The target is a PAS fold protein from Clostridium, or possibly one domain of it: MSNITALRGIKELPFIVANDDVIVEVSQQFLDMTEFTVEDFKNKNIVELFRVLRVGPGVSYENIDDTTDYFLFTKSFEVKFVNIKVTGDIQEKVYVF

The starting binder is an antibody Fv with a heavy chain (HC) and a light chain (LC): VH: EVQLVESGGGLIQPGGSLRLSCAASGLTFSDYDMHWVRQAPGKGLEWVSVLDYSGNTGYADSVKGRFTISRNNSKNTLYLQMNSLRAEDTAIYYCARALNYPIDSWGQGTLVTVSS VL: DIQMTQSPSSVSASVGDRVTITCRASQGIYSILAWYQQKPGKAPQLLIYAASYLDSGVPPRFSGSGSGTDFTLTITSLQPEDFASYYCQQNFQILQLTFGGGTKVEIK

Backbone model:
Amino acid sequence: MSNITALRGIKELPFIVANDDVIVEVSQQFLDMTEFTVEDFKNKNIVELFRVLRVGPGVSYENIDDTTDYFLFTKSFEVKFVNIKVTGDIQEKVYVF
Amino acid sequence: EVQLVESGGGLIQPGGSLRLSCAASGLTFSDYDMHWVRQAPGKGLEWVSVLDYSGNTGYADSVKGRFTISRNNSKNTLYLQMNSLRAEDTAIYYCARALNYPIDSWGQGTLVTVSS
Amino acid sequence: DIQMTQSPSSVSASVGDRVTITCRASQGIYSILAWYQQKPGKAPQLLIYAASYLDSGVPPRFSGSGSGTDFTLTITSLQPEDFASYYCQQNFQILQLTFGGGTKVEIK
Repeated sequence: MSNITALRGIKELPFIVANDDVIVEVSQQFLDMTEFTVEDFKNKNIVELFRVLRVGPGVSYENIDDTTDYFLFTKSFEVKFVNIKVTGDIQEKVYVF
Repeated sequence: EVQLVESGGGLIQPGGSLRLSCAASGLTFSDYDMHWVRQAPGKGLEWVSVLDYSGNTGYADSVKGRFTISRNNSKNTLYLQMNSLRAEDTAIYYCARALNYPIDSWGQGTLVTVSS
Repeated sequence: DIQMTQSPSSVSASVGDRVTITCRASQGIYSILAWYQQKPGKAPQLLIYAASYLDSGVPPRFSGSGSGTDFTLTITSLQPEDFASYYCQQNFQILQLTFGGGTKVEIK
């Protein structure tokens, strides 16, 4: 049984799930925030996601710091500031934006 | 290591055309935003053009309608087609790459001189 | 286009001096600004990104600050290799970048 509170929280957040750095799930909230489609990300490497969104500051995708205000660019080139939380392991890694 | 090598510069008369090339090694162009930046002798840097990873282009107002940026991914080569050249287009032209942002790799430049 | 106004245009300084260079954007760009160093006869090199983050290998005597429209590059103890030109560049408009006019740091 899934934790109903945790499922509701995740469901309402912009998140990405990756298996072995390959994106397998993209939340609707993430698509809404970034203005991209699931086809732009699903089955792509997580590195491509960071390049597509032009995430900054920094150029390393392995050293996400949850105290840093990251910026990204939407498909329409609007800037969004996010704190990125990464949980799990290489087999299943969840990025919450 | 990443290397960017520009070529195609030279002396040209006003109104003429030139095509600059930038050959890359150590990277795949289609993964990055690629730029042209120029510098007139004794002057500052001027951004000229970008071709982003998805094929969008941008141009400085001073070159819009005269310059066209393009690439050939199979040759890993960036181009700048320069038409209707003017004396004020005289500069060293740099090819440059941006990973995420900002520009983080530069070529050594190629000189374009526009003079009667 | 976003205009970047950089000052001073030049500064004469001695080794060990503190040098401050400013850059002003004509509209808010958050912290999406880079600084470049260019030595004579060389291509520019990235120095600082996102207004305040040092690129790999940049000595800690360099620092950047600011957000919105006003930005500062500081060299806290000038070294012989720091005599160069410095440029700010906004990266907020992904398809319409602009540089500041540059600052030449010269030996006094």

Numbering is sequential along each chain rather than by an antibody scheme. Binder residues carry HC or LC, and all others belong to the target. Every structure and outcome here is computed, and none has been tested by experiment.

The site spans a helical stretch (F50, R51, V52), the loop after it (R54 to S60) and a hydrophobic strand surface (F71, F73, F77, V79, F81). At the start, HC D31 forms a salt bridge with R51, HC D33 and HC D52 both pair with R54, and the light chain covers the strands and P57. Each candidate is made from, and compared with, the working design, meaning the best so far.

## Candidate 1: HC D33W and HC Y53R

Modelling places HC D33W with HC Y53R about level with the starting design. HC W33 rests against R54 instead of pairing with its charge, and the salt bridges from HC D31 and HC D52 also disappear. HC R53 leaves V52 and R54 for a salt bridge with E48, while HC L99 reaches R51 and HC N100 gains a backbone hydrogen bond with R54. Gains plausibly offset losses, and neither mutation is kept.

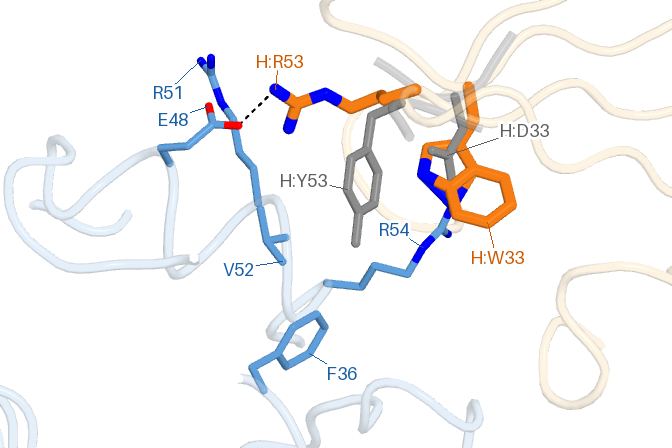
HC Y53R and HC D33W are shown near E48, R51, V52 and R54, with old side chains gray, new ones orange and target residues blue. Dashes in these pictures mark polar contacts in a single prediction; the text follows the consensus of the predictions, so the two can differ.

## Candidate 2: HC N56R and HC N100R

With HC N56R and HC N100R, affinity is estimated to be higher than that of the working design. In CDR-H2, HC N56 only grazes F77, whereas HC R56 lies against it and hydrogen bonds to the K75 backbone, despite the nearby positive charge of R54. In CDR-H3, HC R100 keeps the asparagine's bond to the V55 backbone, adds one to the V59 backbone, and packs against F50 instead of R54. Arginine's length and multiple donors probably suit these loop backbones. Both mutations are carried forward.

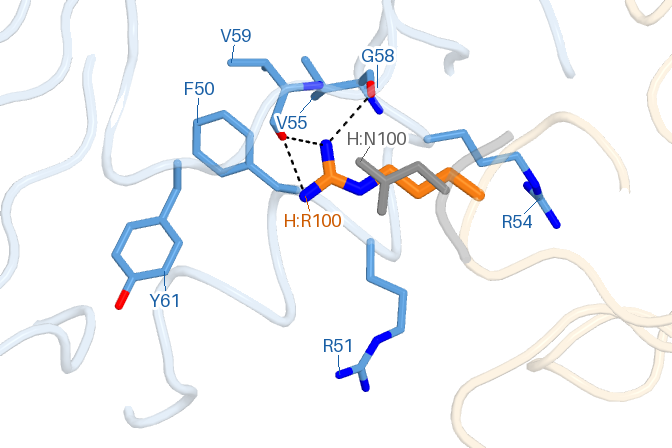
HC N100R is shown with F50, R54, V55 and V59.

## Candidate 3: HC R100I and LC Y30F

Predicted affinity for the variant with HC R100I and LC Y30F drops sharply. No reliable pose emerges, so only the old contacts offer clues. An isoleucine side chain cannot donate hydrogen bonds to V55 or V59, while LC F30 keeps the ring that covers V79 and F81 but lacks the hydroxyl. The first change is chemically larger, though either could be responsible. Both are dropped.

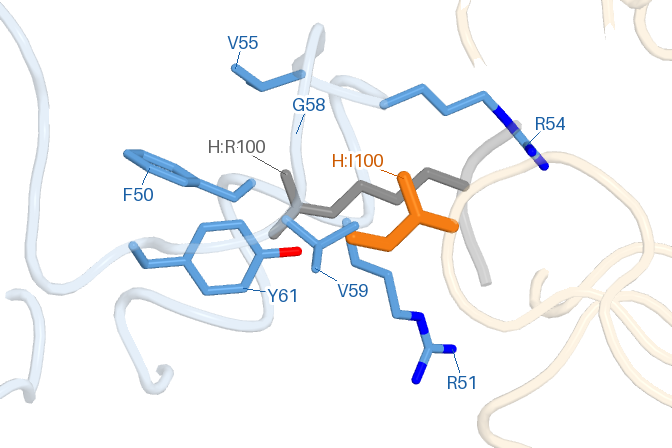
HC R100I is shown with F50, V55, G58 and V59.

## Candidate 4: HC D52Y and LC Y30V

HC D52Y and LC Y30V are predicted to leave the Fv a much weaker binder. Its position on the target is uncertain. Tyrosine puts a bulky neutral ring where a carboxylate pairs with R54, and valine may be too short to span V79 and F81. The working design stands.

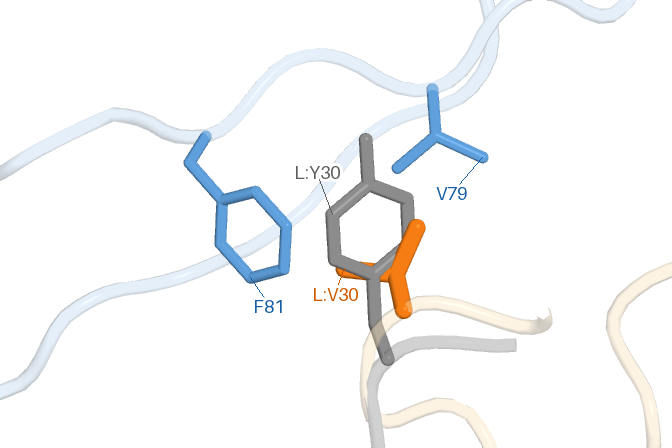
LC Y30V is shown beside V79 and F81.

## Candidate 5: HC R56I and LC I32V

With HC R56I and LC I32V, the modelled grip on the target loosens greatly. HC I56 makes no stable contact, giving up K75 and F77. LC I32 sits among F71, F73 and V79, but the smaller valine meets F73 and F77 in a shifted pose. HC R100 also loses F50 and its bond to V59, suggesting that local changes can unsettle distant contacts. Neither mutation is kept.

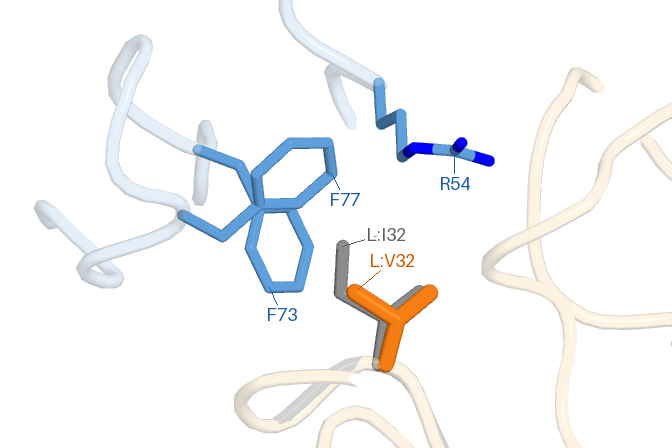
LC I32V is shown near R54, F73 and F77, with the old binder laid onto the new pose.

## Candidate 6: HC D31N and HC Y53L

Applied together, HC D31N and HC Y53L are predicted to benefit binding. HC N31 stays against R51 without the salt bridge. HC L53 preserves the packing against V52 and R54 but gives up tyrosine's hydrogen bond to the V52 backbone. HC R100 gains contact with R51, yet the contacts do not clearly explain the improvement. Both mutations join the working design.

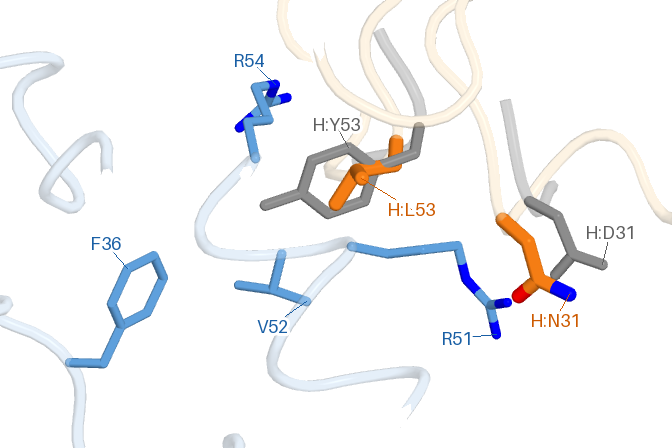
HC Y53L and HC D31N are shown with R51, V52 and R54.

## Candidate 7: HC D33E and HC D52E

The prediction puts HC D33E with HC D52E far below the working design, and yields no trustworthy pose. Both aspartates pair with R54, and glutamate keeps their charge while adding a methylene group. The likely lesson is that charge alone is not enough, because the carboxylates must also fit around the arginine. The aspartates stay.

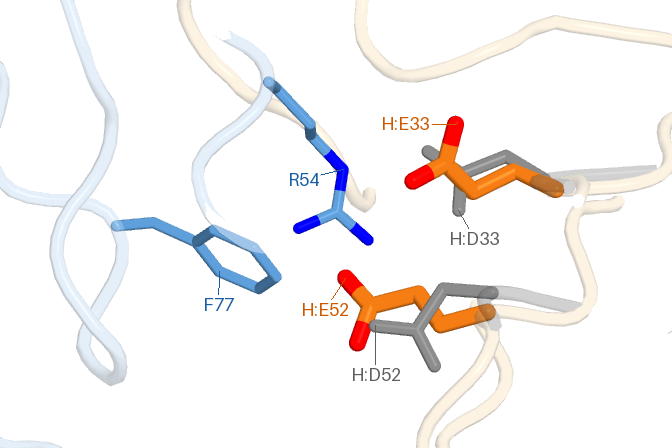
HC D52E and HC D33E are laid onto the earlier pose, near R54 and F77.

## Candidate 8: HC R56S and LC I94V

For HC R56S with LC I94V, estimated affinity is much lower than that of the working design. The serine loses K75 and F77. LC I94 lies against R54, F73 and F77, whereas valine merely brushes R54. The pose moves, breaking the HC D52 salt bridge and the bond from HC R100 to V55. Shortening two side chains around F77 probably removes support for the original pose, and both changes are discarded.

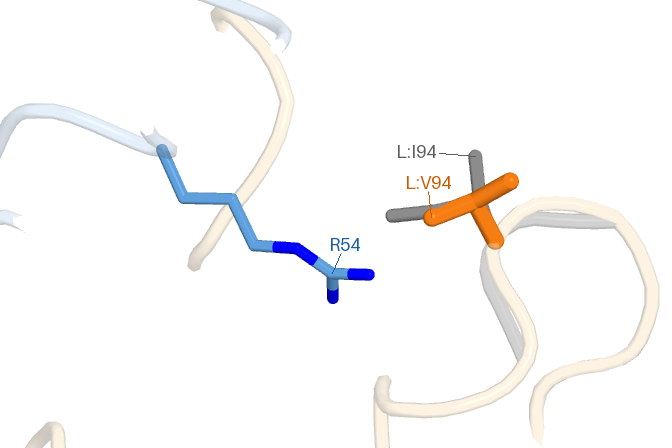
LC I94V is shown beside R54, with the old binder laid onto the new pose.

## Candidate 9: LC I94M and LC L95A

Predicted affinity for LC I94M with LC L95A falls steeply. Methionine reaches the same partners as isoleucine: R54, F73 and F77. Alanine, however, hardly reaches F77, which the leucine covers, and LC Y30 loses V79. Reduced hydrophobic cover is a reasonable explanation, although a cost from methionine cannot be excluded. Neither mutation is kept.

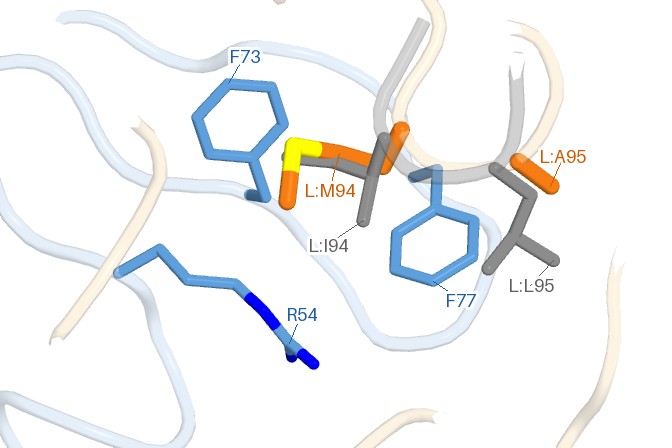
LC I94M and LC L95A are shown with R54, F73 and F77.

## Candidate 10: HC L53F and HC R100S

HC L53F and HC R100S are expected to make the Fv a weaker binder. Phenylalanine meets V52 and R54 as leucine does. Serine only skims R51, R54 and V55, where HC R100 packs against the two arginines and bonds to the V55 and V59 backbones. That lost reach is the likelier cause. The working design is unchanged.

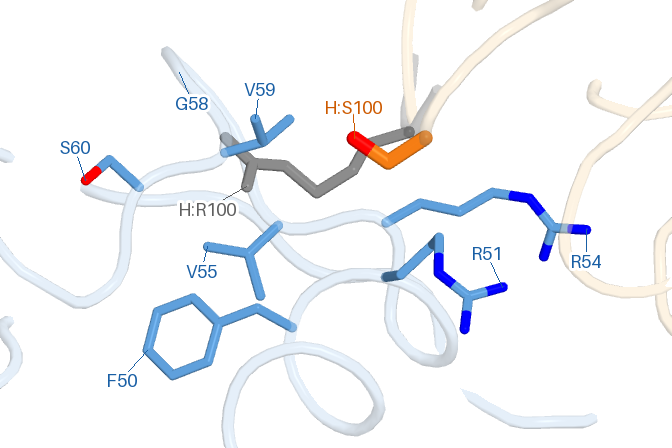
HC R100S is shown with R51, R54, V55 and V59.

## Candidate 11: LC I94M and LC L95D

With LC I94M and LC L95D, the computed grip loosens. Methionine again keeps isoleucine's partners, and LC Y30 again loses V79, while HC L53 trades R54 for R51. LC D95 still touches F77, but a carboxylate is probably a poorer neighbor for that ring than leucine. The retained contact may explain why the decline is smaller than with alanine. Both mutations are set aside.

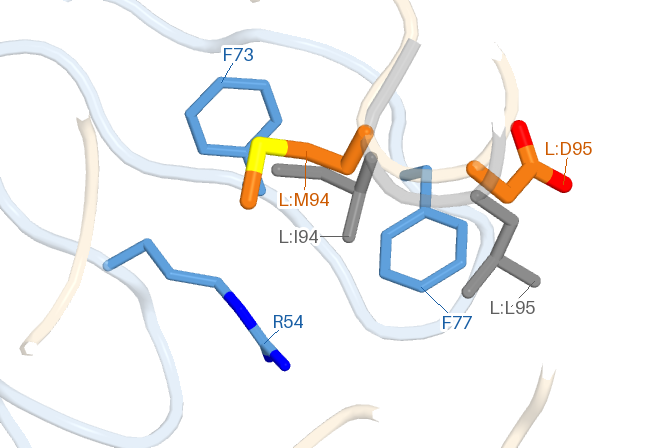
LC I94M and LC L95D are shown with R54, F73 and F77.

## Candidate 12: LC N91D and LC L95I

In this binder, LC N91D and LC L95I are predicted to be highly detrimental. There is no dependable pose to inspect. LC N91 lies at the edge of F73, so aspartate may bring a charge into nonpolar surroundings. Isoleucine branches closer to the backbone than leucine and may fit F77 differently. The effects cannot be separated, and neither change is kept.

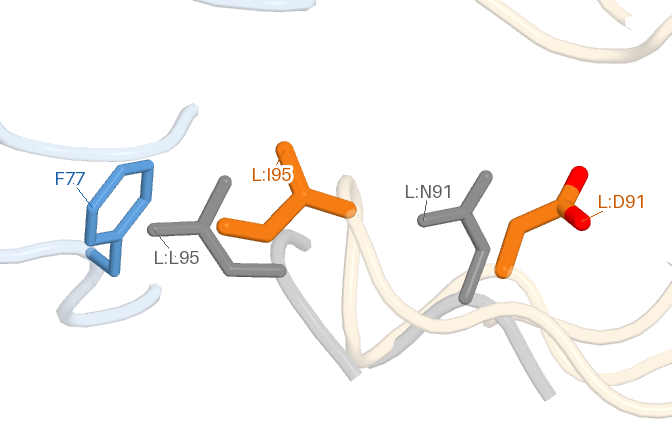
LC N91D and LC L95I are shown with F77.

## Candidate 13: HC D52S and LC L95R

Modelling ranks HC D52S with LC L95R far below the working design. Serine gives up the salt bridge and scarcely contacts R54. LC R95 still lies against F77 but adds a charge to a hydrophobic contact, and LC Y30 loses V79. Removing an acid while adding a base plausibly makes this region less welcoming to R54. Both are dropped.

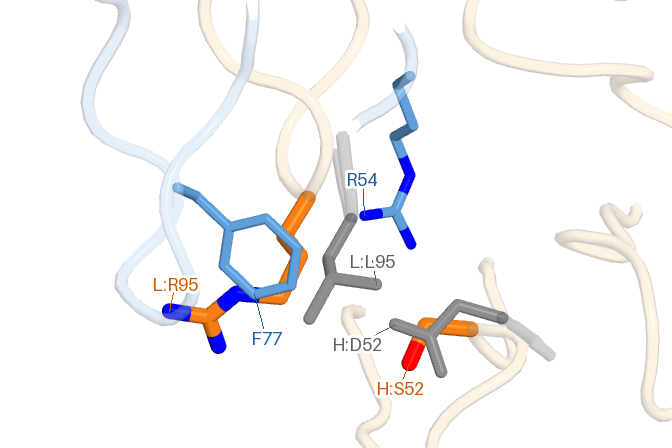
HC D52S and LC L95R are shown with R54 and F77.

## Candidate 14: HC D52K and HC L99D

The affinity of the variant with HC D52K and HC L99D is estimated to be far lower, and its pose is unresolved. Lysine replaces a partner of R54 with a like charge, which probably repels it. HC L99 only brushes R51, and any attraction an aspartate might offer there does not rescue the pair. The working design stands.

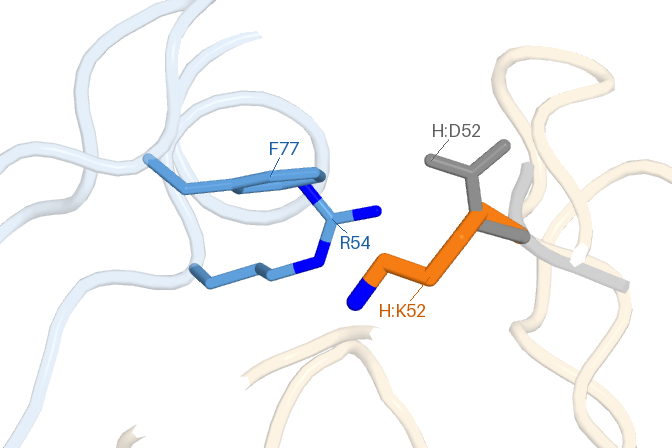
HC D52K is laid onto the earlier pose, near R54 and F77.

## Candidate 15: HC Y101T and LC Y53K

Predicted affinity for HC Y101T with LC Y53K stays about the same. HC Y101 rests on F71, while the smaller threonine meets F73. LC K53 keeps tyrosine's contact with P57, presumably through its aliphatic stem. R51 gains a hydrogen bond from HC N31 and contact with HC L53, but loses HC R100. These exchanges appear to balance, and the pair is not adopted.

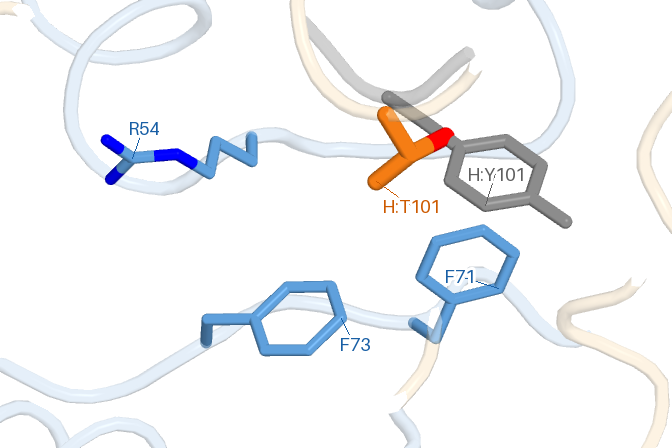
HC Y101T is shown with R54, F71 and F73.

## Candidate 16: HC Y101T and LC F92V

HC Y101T and LC F92V are predicted to leave the Fv a stronger binder. Threonine again exchanges F71 for F73. LC F92 packs against V79, whereas valine only lightly touches F73 and V79, so the contacts do not explain the gain. Since HC Y101T with a different partner is neutral, LC F92V may help, perhaps by easing crowding, or LC Y53K may have masked a benefit. Both mutations are carried forward.

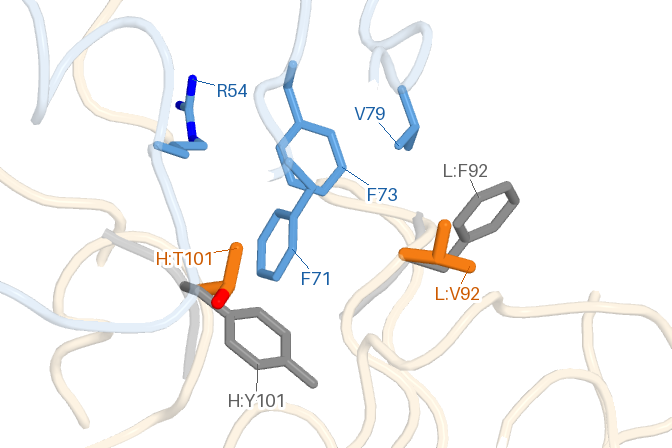
HC Y101T and LC F92V are shown with F71, F73 and V79.

## Candidate 17: HC N31I and HC L53Y

With HC N31I and HC L53Y, the modelled grip neither tightens nor loosens appreciably. Isoleucine stays against R51 but loses the asparagine's hydrogen bond. Tyrosine regains its bond to the V52 backbone and gives up leucine's contact with R51. Elsewhere, HC L99 picks up R51 and HC R100 stops packing against V55. The trades seem to cancel, so neither mutation is kept.

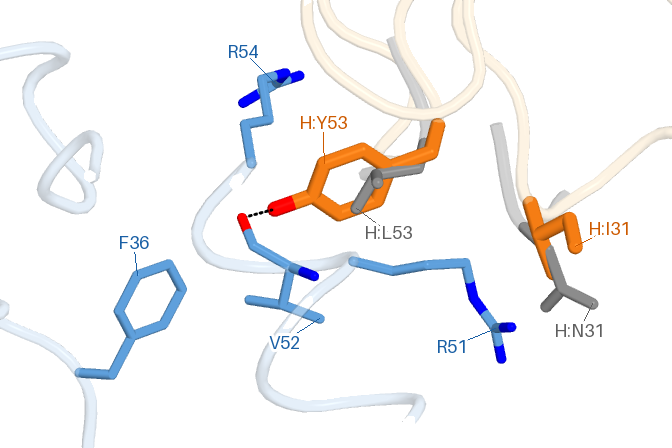
HC L53Y and HC N31I are shown with R51, V52 and R54.

## The final design

Candidate 16 is the best overall and is predicted to bind far better than the start. It carries HC D31N, HC Y53L, HC N56R, HC N100R, HC Y101T and LC F92V.

Its sequence is: VH: EVQLVESGGGLIQPGGSLRLSCAASGLTFSNYDMHWVRQAPGKGLEWVSVLDLSGRTGYADSVKGRFTISRNNSKNTLYLQMNSLRAEDTAIYYCARALRTPIDSWGQGTLVTVSS VL: DIQMTQSPSSVSASVGDRVTITCRASQGIYSILAWYQQKPGKAPQLLIYAASYLDSGVPPRFSGSGSGTDFTLTITSLQPEDFASYYCQQNVQILQLTFGGGTKVEIK

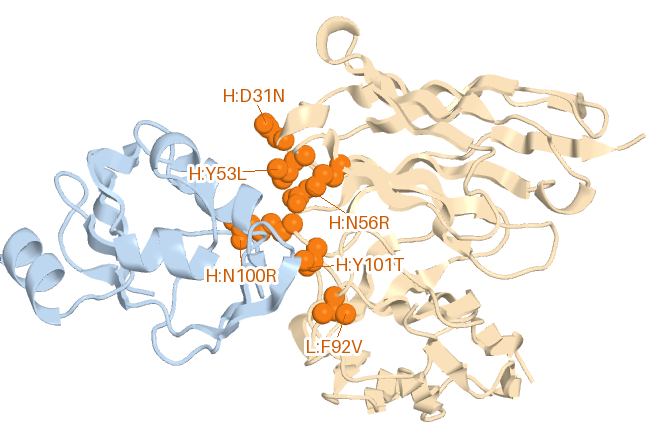
The final complex is shown with the target pale blue, the binder pale orange and the side chains that differ from the start as orange spheres.

## What this target wants

Because the mutations come in pairs, preferences at single positions are inferences. Around R54, the predictions favor short acids at HC 33 and HC 52. Every candidate that replaces HC D52 fares far worse, although the candidate with HC W33 holds level without either salt bridge. They also favor arginines at HC 56 and HC 100, which combine packing with hydrogen bonds to the target's loop backbones, at K75 for the first and at V55, G58 and V59 for the second.

Over the strands, the predictions favor keeping LC Y30, LC I32, LC I94 and LC L95 as hydrophobic cover, alongside the smaller pair HC T101 and LC V92. LC Y49, LC A50 and LC Y53 surround P57. HC 31 and HC 53 are more tolerant, accepting several side chains that pack against R51 and V52, with no need for a salt bridge to R51.

The predictions argue against lengthening both acids or reversing a charge beside R54, replacing either arginine with serine or isoleucine, and shrinking or charging the light-chain residues that cover F77.